# Editing a nanobody against Lmo2766

The surface this nanobody covers on Lmo2766, a protein from Bacilli, is made of several helices, their neighboring loops and the edge of a strand. It mixes charged side chains, hydrophobic patches and exposed backbone. All structures and outcomes here are computed, and none rests on a binding measurement.

Target sequence: MFSYEVIRQFTETEHHLYRYIMDNRDKVMFMRVRELSEVTHVSPASIVRFTRKLGCEGFSEFKVKLKQEATREVKKKTADTVEVLEEFFERTMNRDYDHVLDAAAEIINEADLVVFFGIGTSGILAEYGSRFFSNMKKRTFYIKDPFYPNPGEQFKNKAVMIILSVSGETDQVLEQAQNMQQYGSRIISITNTSHNTLAGLSDVNIPYYVTQEMVDKTNITTQIPVLFLLEAMAKKNYNQEQEE

Starting nanobody: EVQLVESGGGVVQPGGSLRLSCAASGFTSDFGVSYWYRQAAGIERELIAYINDLGTTRYVDSVKGRFTISRDNSENTMYLQMNSLRAEDTGLYYCARKEPVYTGSGYYTVLKMHWGQGTLVTVSS

A model of the two together, with the target as the first chain:
Amino acid sequence: MFSYEVIRQFTETEHHLYRYIMDNRDKVMFMRVRELSEVTHVSPASIVRFTRKLGCEGFSEFKVKLKQEATREVKKKTADTVEVLEEFFERTMNRDYDHVLDAAAEIINEADLVVFFGIGTSGILAEYGSRFFSNMKKRTFYIKDPFYPNPGEQFKNKAVMIILSVSGETDQVLEQAQNMQQYGSRIISITNTSHNTLAGLSDVNIPYYVTQEMVDKTNITTQIPVLFLLEAMAKKNYNQEQEE
Amino acid sequence: EVQLVESGGGVVQPGGSLRLSCAASGFTSDFGVSYWYRQAAGIERELIAYINDLGTTRYVDSVKGRFTISRDNSENTMYLQMNSLRAEDTGLYYCARKEPVYTGSGYYTVLKMHWGQGTLVTVSS
């Protein structure tokens, strides 16, 4: 994220931030924006603008990318699962996810059927989400078969599909999303990041931003955040229906 | 105001070619997806192709190898090059785009679909 083109456009203040961050990456990854502000004597607003200049939507995303870059430089083993989950909860517990969960719950409430879809591990989580929502009185269906025949026509504008995909770039997932859209069904996606093809196809996208992990080209990125989001979304939807 | 305007429709013989254009205005997002749909008489609209802001393209099987979606970001214009046209390609062609409606904390995205008015393509001898 620190390209030559970006660095050469830095102001004096931005260069000061850059030098401090590069000299103190291990500390900065765990700082709140106010802590960085205090040690650098740069206002929190200026720090946030700096992170946006780097292509991040804010300081929290900047810290995630900084950790990802540090991990690539010192890659040895799989990440500590507890540390990864702490990062996830810090971002989600310190932010109002209520707006995105409200948007998702509204779409679910308008649908006659909630269809969960995922491949591999995401397929197992789709089955879990289907059962969890069913226990809370929603009509659900789940699909683990990437070649399931024509779900868009089968469910035709009566369903919402909740799609679980770590990358949001899997061809078979995109094919099913395309099919659902073709027949007027809404899409809610849960992906690791927001900048992916599936997120752009969705009516609501819920990213969880954990450190991506690969072992011999197999994606082993923790899926505990997906379980959390499935349960939170189900409870939000249930609570909204009780308030009617 | 978000607006999409299609042009380039017309009458063409089987095996012929047409190029459709979709001029977009009022869109500010770098994260949208732009689409071509078509609607034959008596049939619901069907998706035929899309292109995202990263340049990824996808097509339904019935048009693969014959149609090419592209865009010119400097003019906010999307194109559909249609070659080897068949009678079953006859219909009203719409462009569409999803645009973010809500951009809260930067960790989530809510998007809304916007539609053009359509341009008619007729493939007949």

Residues are numbered sequentially along each chain, without an antibody numbering scheme. Each mutant is compared with the template, meaning the best design so far.

1. In the binder's CDR3, K98 forms a salt bridge with target D203, rests against target L201 and hydrogen-bonds to that leucine's backbone. Is the K98F mutant predicted to bind more or less avidly than the template? Far less avidly. The mutant has no reliable placement on the target. A phenyl ring offers neither charge nor a hydrogen bond donor, so it probably cannot do the lysine's polar work. K98 stays.

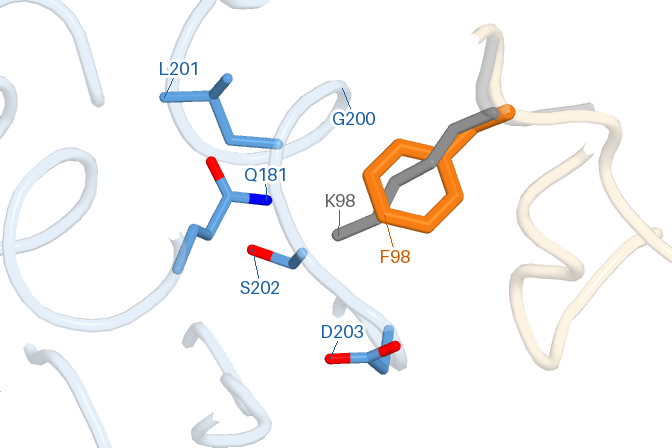
K98F near target L201 and D203, with the old side chain in gray, the new one in orange and target residues in blue. Here and below, any dashes link polar atoms that lie close in one sampled model; some don't hold up in repeat predictions, and the text doesn't count them.

2. Y59Q + K98T changes the same lysine along with CDR2's Y59, which only grazes target Q178. Should this mutant bind more tightly or more loosely? Much more loosely, by prediction, and the template stands. Again the binding geometry is uncertain. Short, neutral threonine cannot replace the salt bridge, making it the likelier cause, though this pair does not separate the edits.

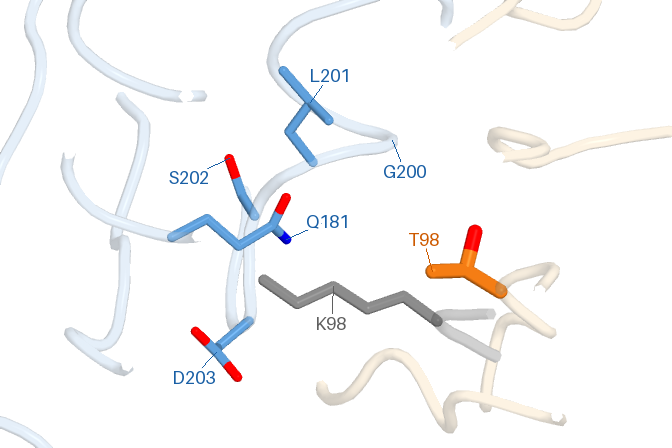
K98T with target Q181, G200, L201, S202 and D203.

3. T56, in CDR2, hardly reaches target T197. What happens to affinity with T56R? Predicted affinity rises, and the mutant becomes the template. The arginine forms salt bridges with target E169 and D171, hydrogen-bonds to the E169 backbone and lies against L174 and T197. Binder D53 also gains a hydrogen bond to target H195. A long, positive side chain appears to reach an acidic patch that threonine leaves unused.

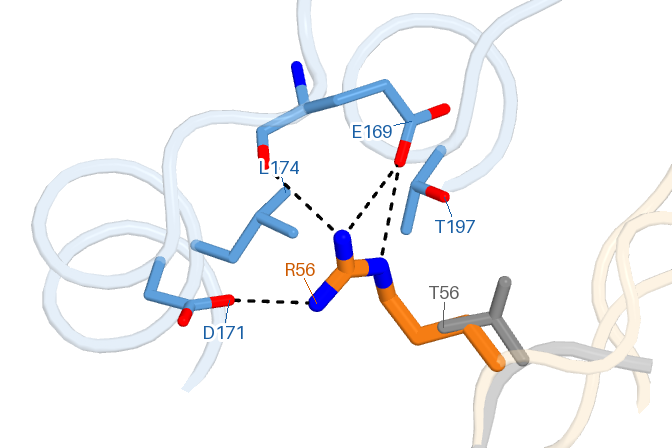
T56R with target E169, D171, L174 and T197.

4. Nearby, binder N52 hydrogen-bonds to target T197. Would N52Y leave binding unaffected? Yes, predicted binding is essentially unchanged, and N52 stays. The tyrosine contacts target N196 and T197 and hydrogen-bonds to the N196 backbone. The binder shifts, bringing its F31 against target E12 and its L54 against target H16. However, its D30 approaches the like-charged E12 and its D53 loses the bond to H195, so gains and costs may cancel.

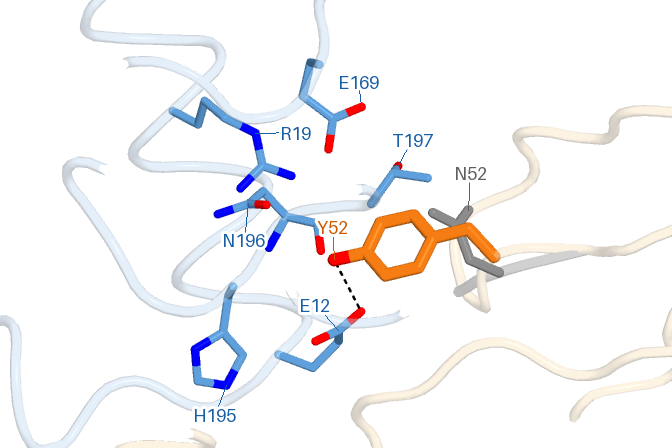
N52Y with target residues including E12, H195, N196 and T197.

5. CDR3's L111 sits against target G200, and its backbone hydrogen-bonds to that of target D203. In which direction, if any, does L111N move binding? Upward, in the prediction, so the edit joins the template. Asparagine keeps the backbone pairing and adds hydrogen bonds to the backbone of target A199 and S202, although binder D53 lets go of target H195. Exposed backbone seems better served here by an amide than by a hydrocarbon.

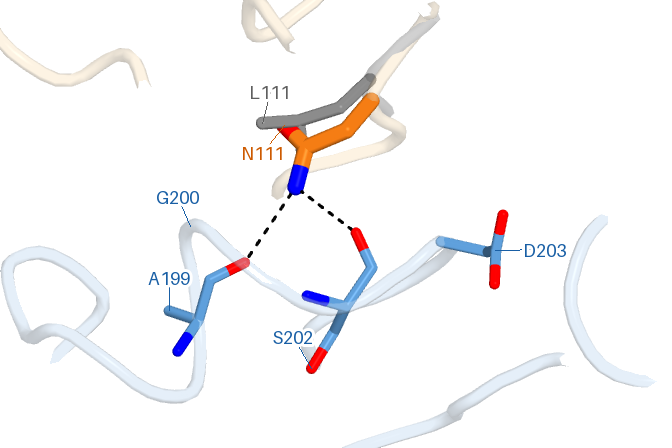
L111N with target A199, G200, S202 and D203.

6. In the current template, CDR3's Y107 hydrogen-bonds to target Y4 and touches Y4, R8 and Y209. Can the Y107W mutant out-bind the template? No, they are predicted to tie, and Y107 stays. Tryptophan finds no consistent partner, and binder S105 loses a hydrogen bond to target D96. That these losses cost so little suggests the contacts are peripheral.

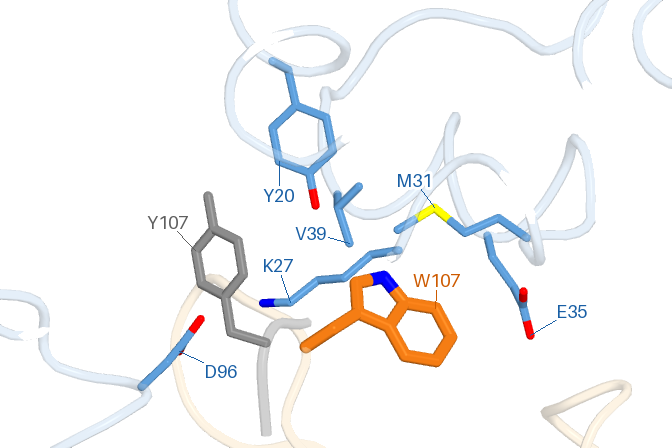
Y107W with target Y20, K27, M31, E35, V39 and D96.

7. Y50A + R58K alters CDR2, where Y50 covers target T197 and L201. Binder R58 forms salt bridges with target D171 and E175, hydrogen-bonds to the D171 backbone and leans on L174 and E175. Does this mutant bind more or less avidly? It is predicted to bind far less avidly and is set aside. No dependable bound structure emerges. Alanine removes the ring's packing surface, while lysine keeps the charge but lacks arginine's broad hydrogen-bonding head. Either change, or both, could be responsible.

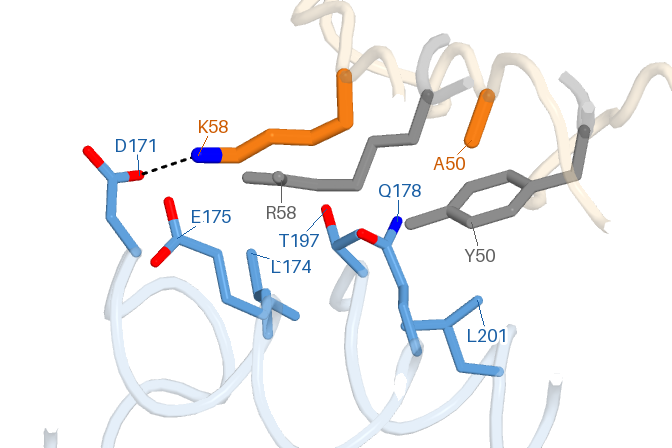
Y50A + R58K with target residues including D171, E175, T197 and L201.

8. Binder Y59 now hydrogen-bonds to target Q178 through its backbone. Does Y59S make binding tighter or looser? Neither: the mutant is expected to bind about as well, and the template is unchanged. Serine keeps the same bond, which apparently needs no ring. This tolerance also adds to the suspicion that K98T drove the result for Y59Q + K98T.

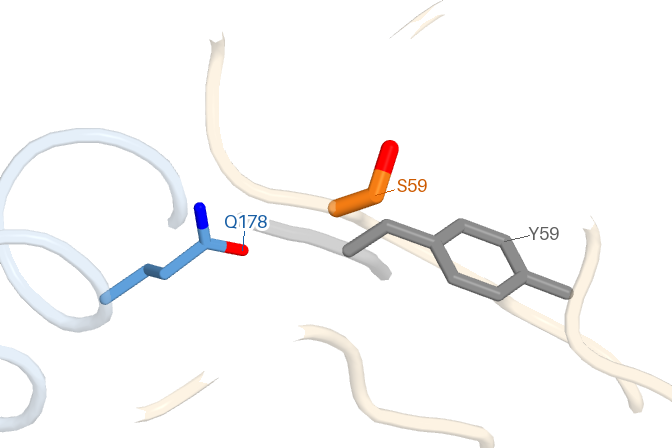
Y59S with target Q178.

9. Binder L54, in CDR2, touches target H16, while CDR3's S105 hydrogen-bonds to target D96 through both backbone and side chain. What does L54F + S105T do to affinity? Computed affinity holds steady, and neither edit is kept. Phenylalanine still meets H16, and threonine retains only the backbone bond to D96. The serine's side-chain bond may matter little, unless the larger ring makes up for it.

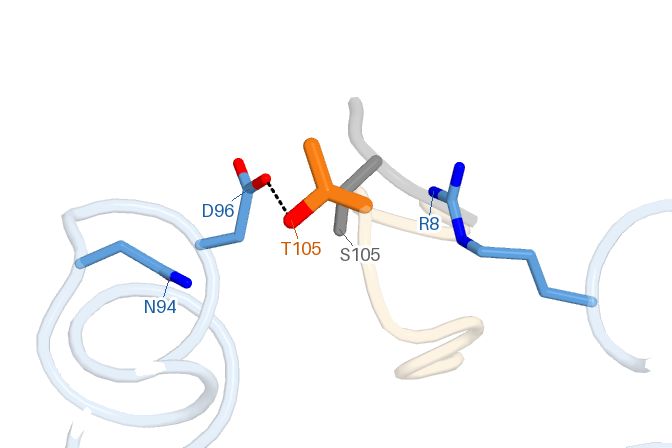
S105T with target R8, N94 and D96.

10. In CDR1, Y35 hydrogen-bonds to target Q181 and nestles against Q181 and L201. Is binding indifferent to Y35I? No, predicted binding drops sharply, so Y35 stays. Isoleucine makes no lasting contact, the binder moves, and its V33 comes away from target L201. Framework residues E44 and E46 pick up hydrogen bonds to target N157 and Q182, respectively, without making up the loss. The site probably needs tyrosine's reach, its hydroxyl or both.

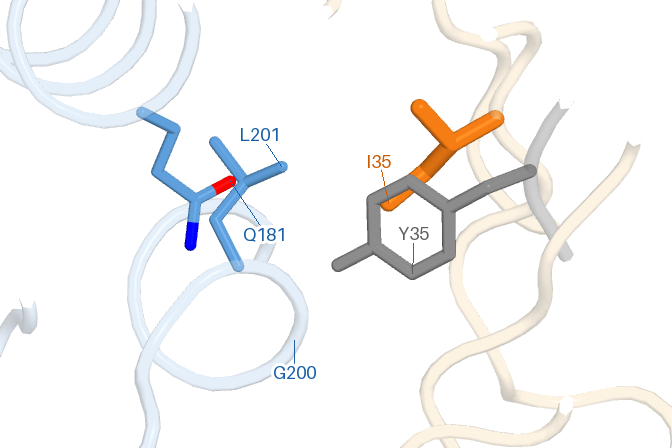
Y35I with target Q181, G200 and L201.

11. In CDR3, G104 just brushes target D96. Binder Y108 hydrogen-bonds to the backbone of target R91 and lies against D96, Y97, V100 and P207. Which way, if any, does G104R + Y108L move binding? Modelled binding stays put, and so does the template. Arginine adds a salt bridge to D96, and leucine keeps the tyrosine's packing partners. The bond to R91 disappears, as does binder S105's backbone bond to D96, plausibly an even trade.

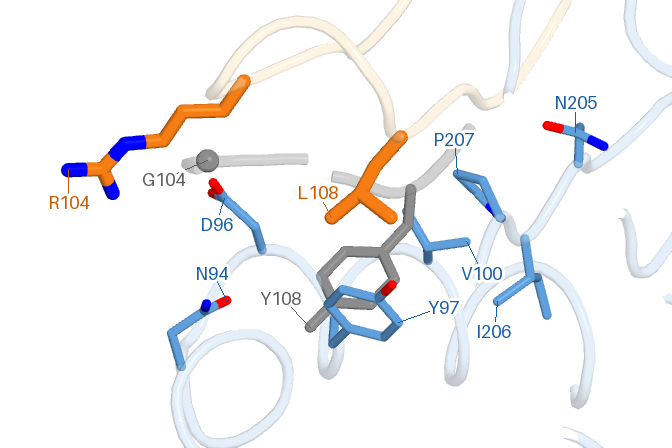
G104R + Y108L with target residues including D96, Y97, V100 and P207.

12. Y108M + V110I replaces that same tyrosine together with binder V110, which touches target V100, A103 and V204. Can this mutant out-bind the template? Yes, it is predicted to, and both edits are carried forward. Methionine gives up the R91 bond but keeps the packing partners and adds target I206. Isoleucine contacts V100 and A103, and binder S105 gains a hydrogen bond to target N94. The pair may fit this hydrophobic patch more closely, though neither edit can be credited alone.

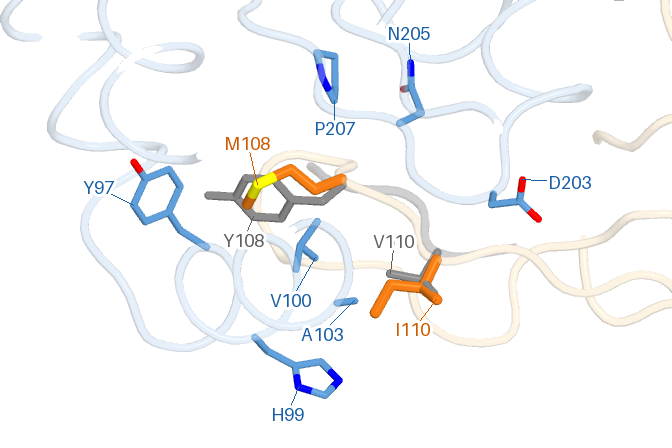
Y108M + V110I with target residues including Y97, V100, A103 and P207.

13. CDR3's Y102 hydrogen-bonds to target D96 and lies across D96, H99 and V100. Does the Y102W mutant bind more or less avidly? About equally, by prediction, so Y102 stays. Tryptophan covers the same residues without the hydrogen bond, suggesting that aromatic packing matters more here than the hydroxyl.

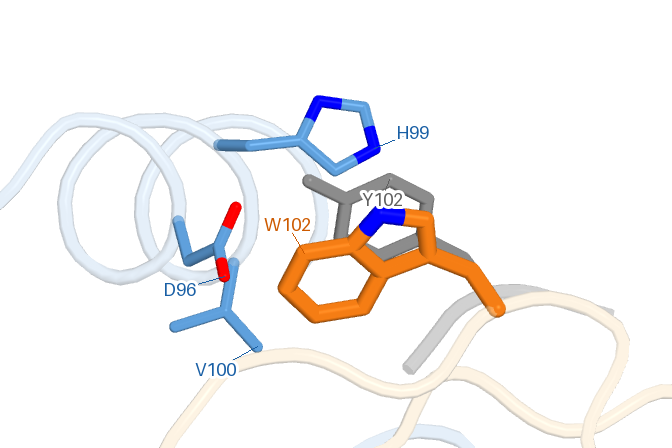
Y102W with target D96, H99 and V100.

14. Binder I110 sits against target V100 and A103. Does I110W tighten or loosen binding? It loosens predicted binding greatly, and I110 stays. The binder is displaced, with the tryptophan landing on target A199 and G200. Binder K98 loses its hold on target L201 and D203, and binder E44 loses a salt bridge to target K156. New contacts from binder T103 and T109, to target D96 and V100 respectively, do not compensate. The ring is probably too bulky for a site that accepts valine or isoleucine.

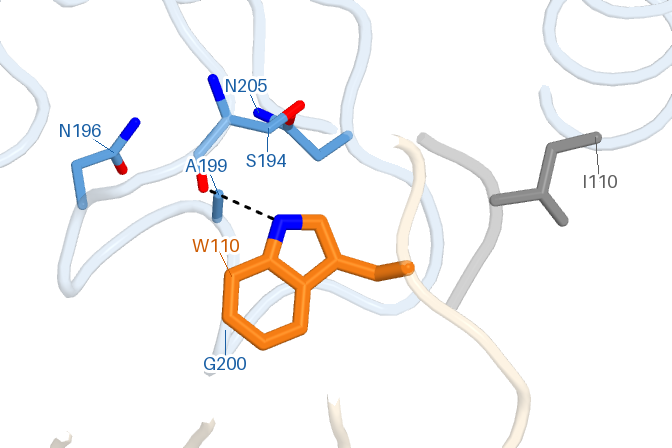
I110W with target residues including A199, G200 and N205.

The best design of the series carries T56R + Y108M + V110I + L111N. It is predicted to bind far better than the starting nanobody, and its interface is modelled with confidence.

Final sequence: EVQLVESGGGVVQPGGSLRLSCAASGFTSDFGVSYWYRQAAGIERELIAYINDLGRTRYVDSVKGRFTISRDNSENTMYLQMNSLRAEDTGLYYCARKEPVYTGSGYMTINKMHWGQGTLVTVSS

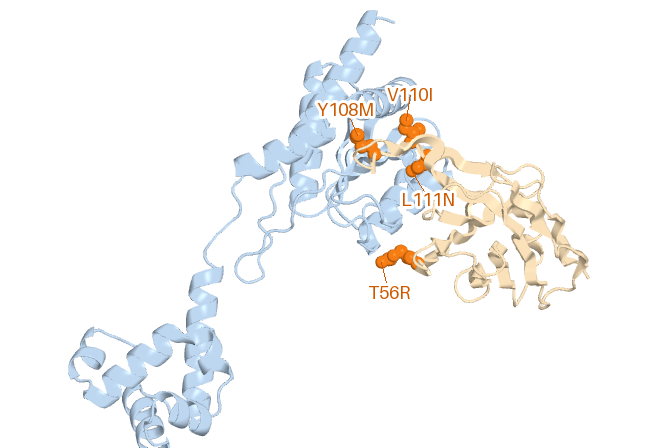
The whole final complex, with the target in pale blue, the binder in pale orange and side chains that differ from the start as orange spheres.

Around target L201, the predictions favor a binder with lysine at 98, facing D203, and tyrosine at 35, reaching Q181. For the acidic patch of target E169, D171 and E175, they favor arginine at binder position 56, with R58 and the neighboring Y50 retained, although those were only changed together. Along the target's strand and adjacent helix, they favor asparagine at binder position 111 to bond with exposed backbone, and the hydrophobic pair M108 and I110.

Binder positions 52, 54, 59, 102, 104, 105 and 107 tolerate at least one substitution without a clear predicted gain. The changes to avoid, on these predictions, are removing the charge at 98, shortening the side chain at 35, combining Y50A with R58K, and placing a bulky ring at 110.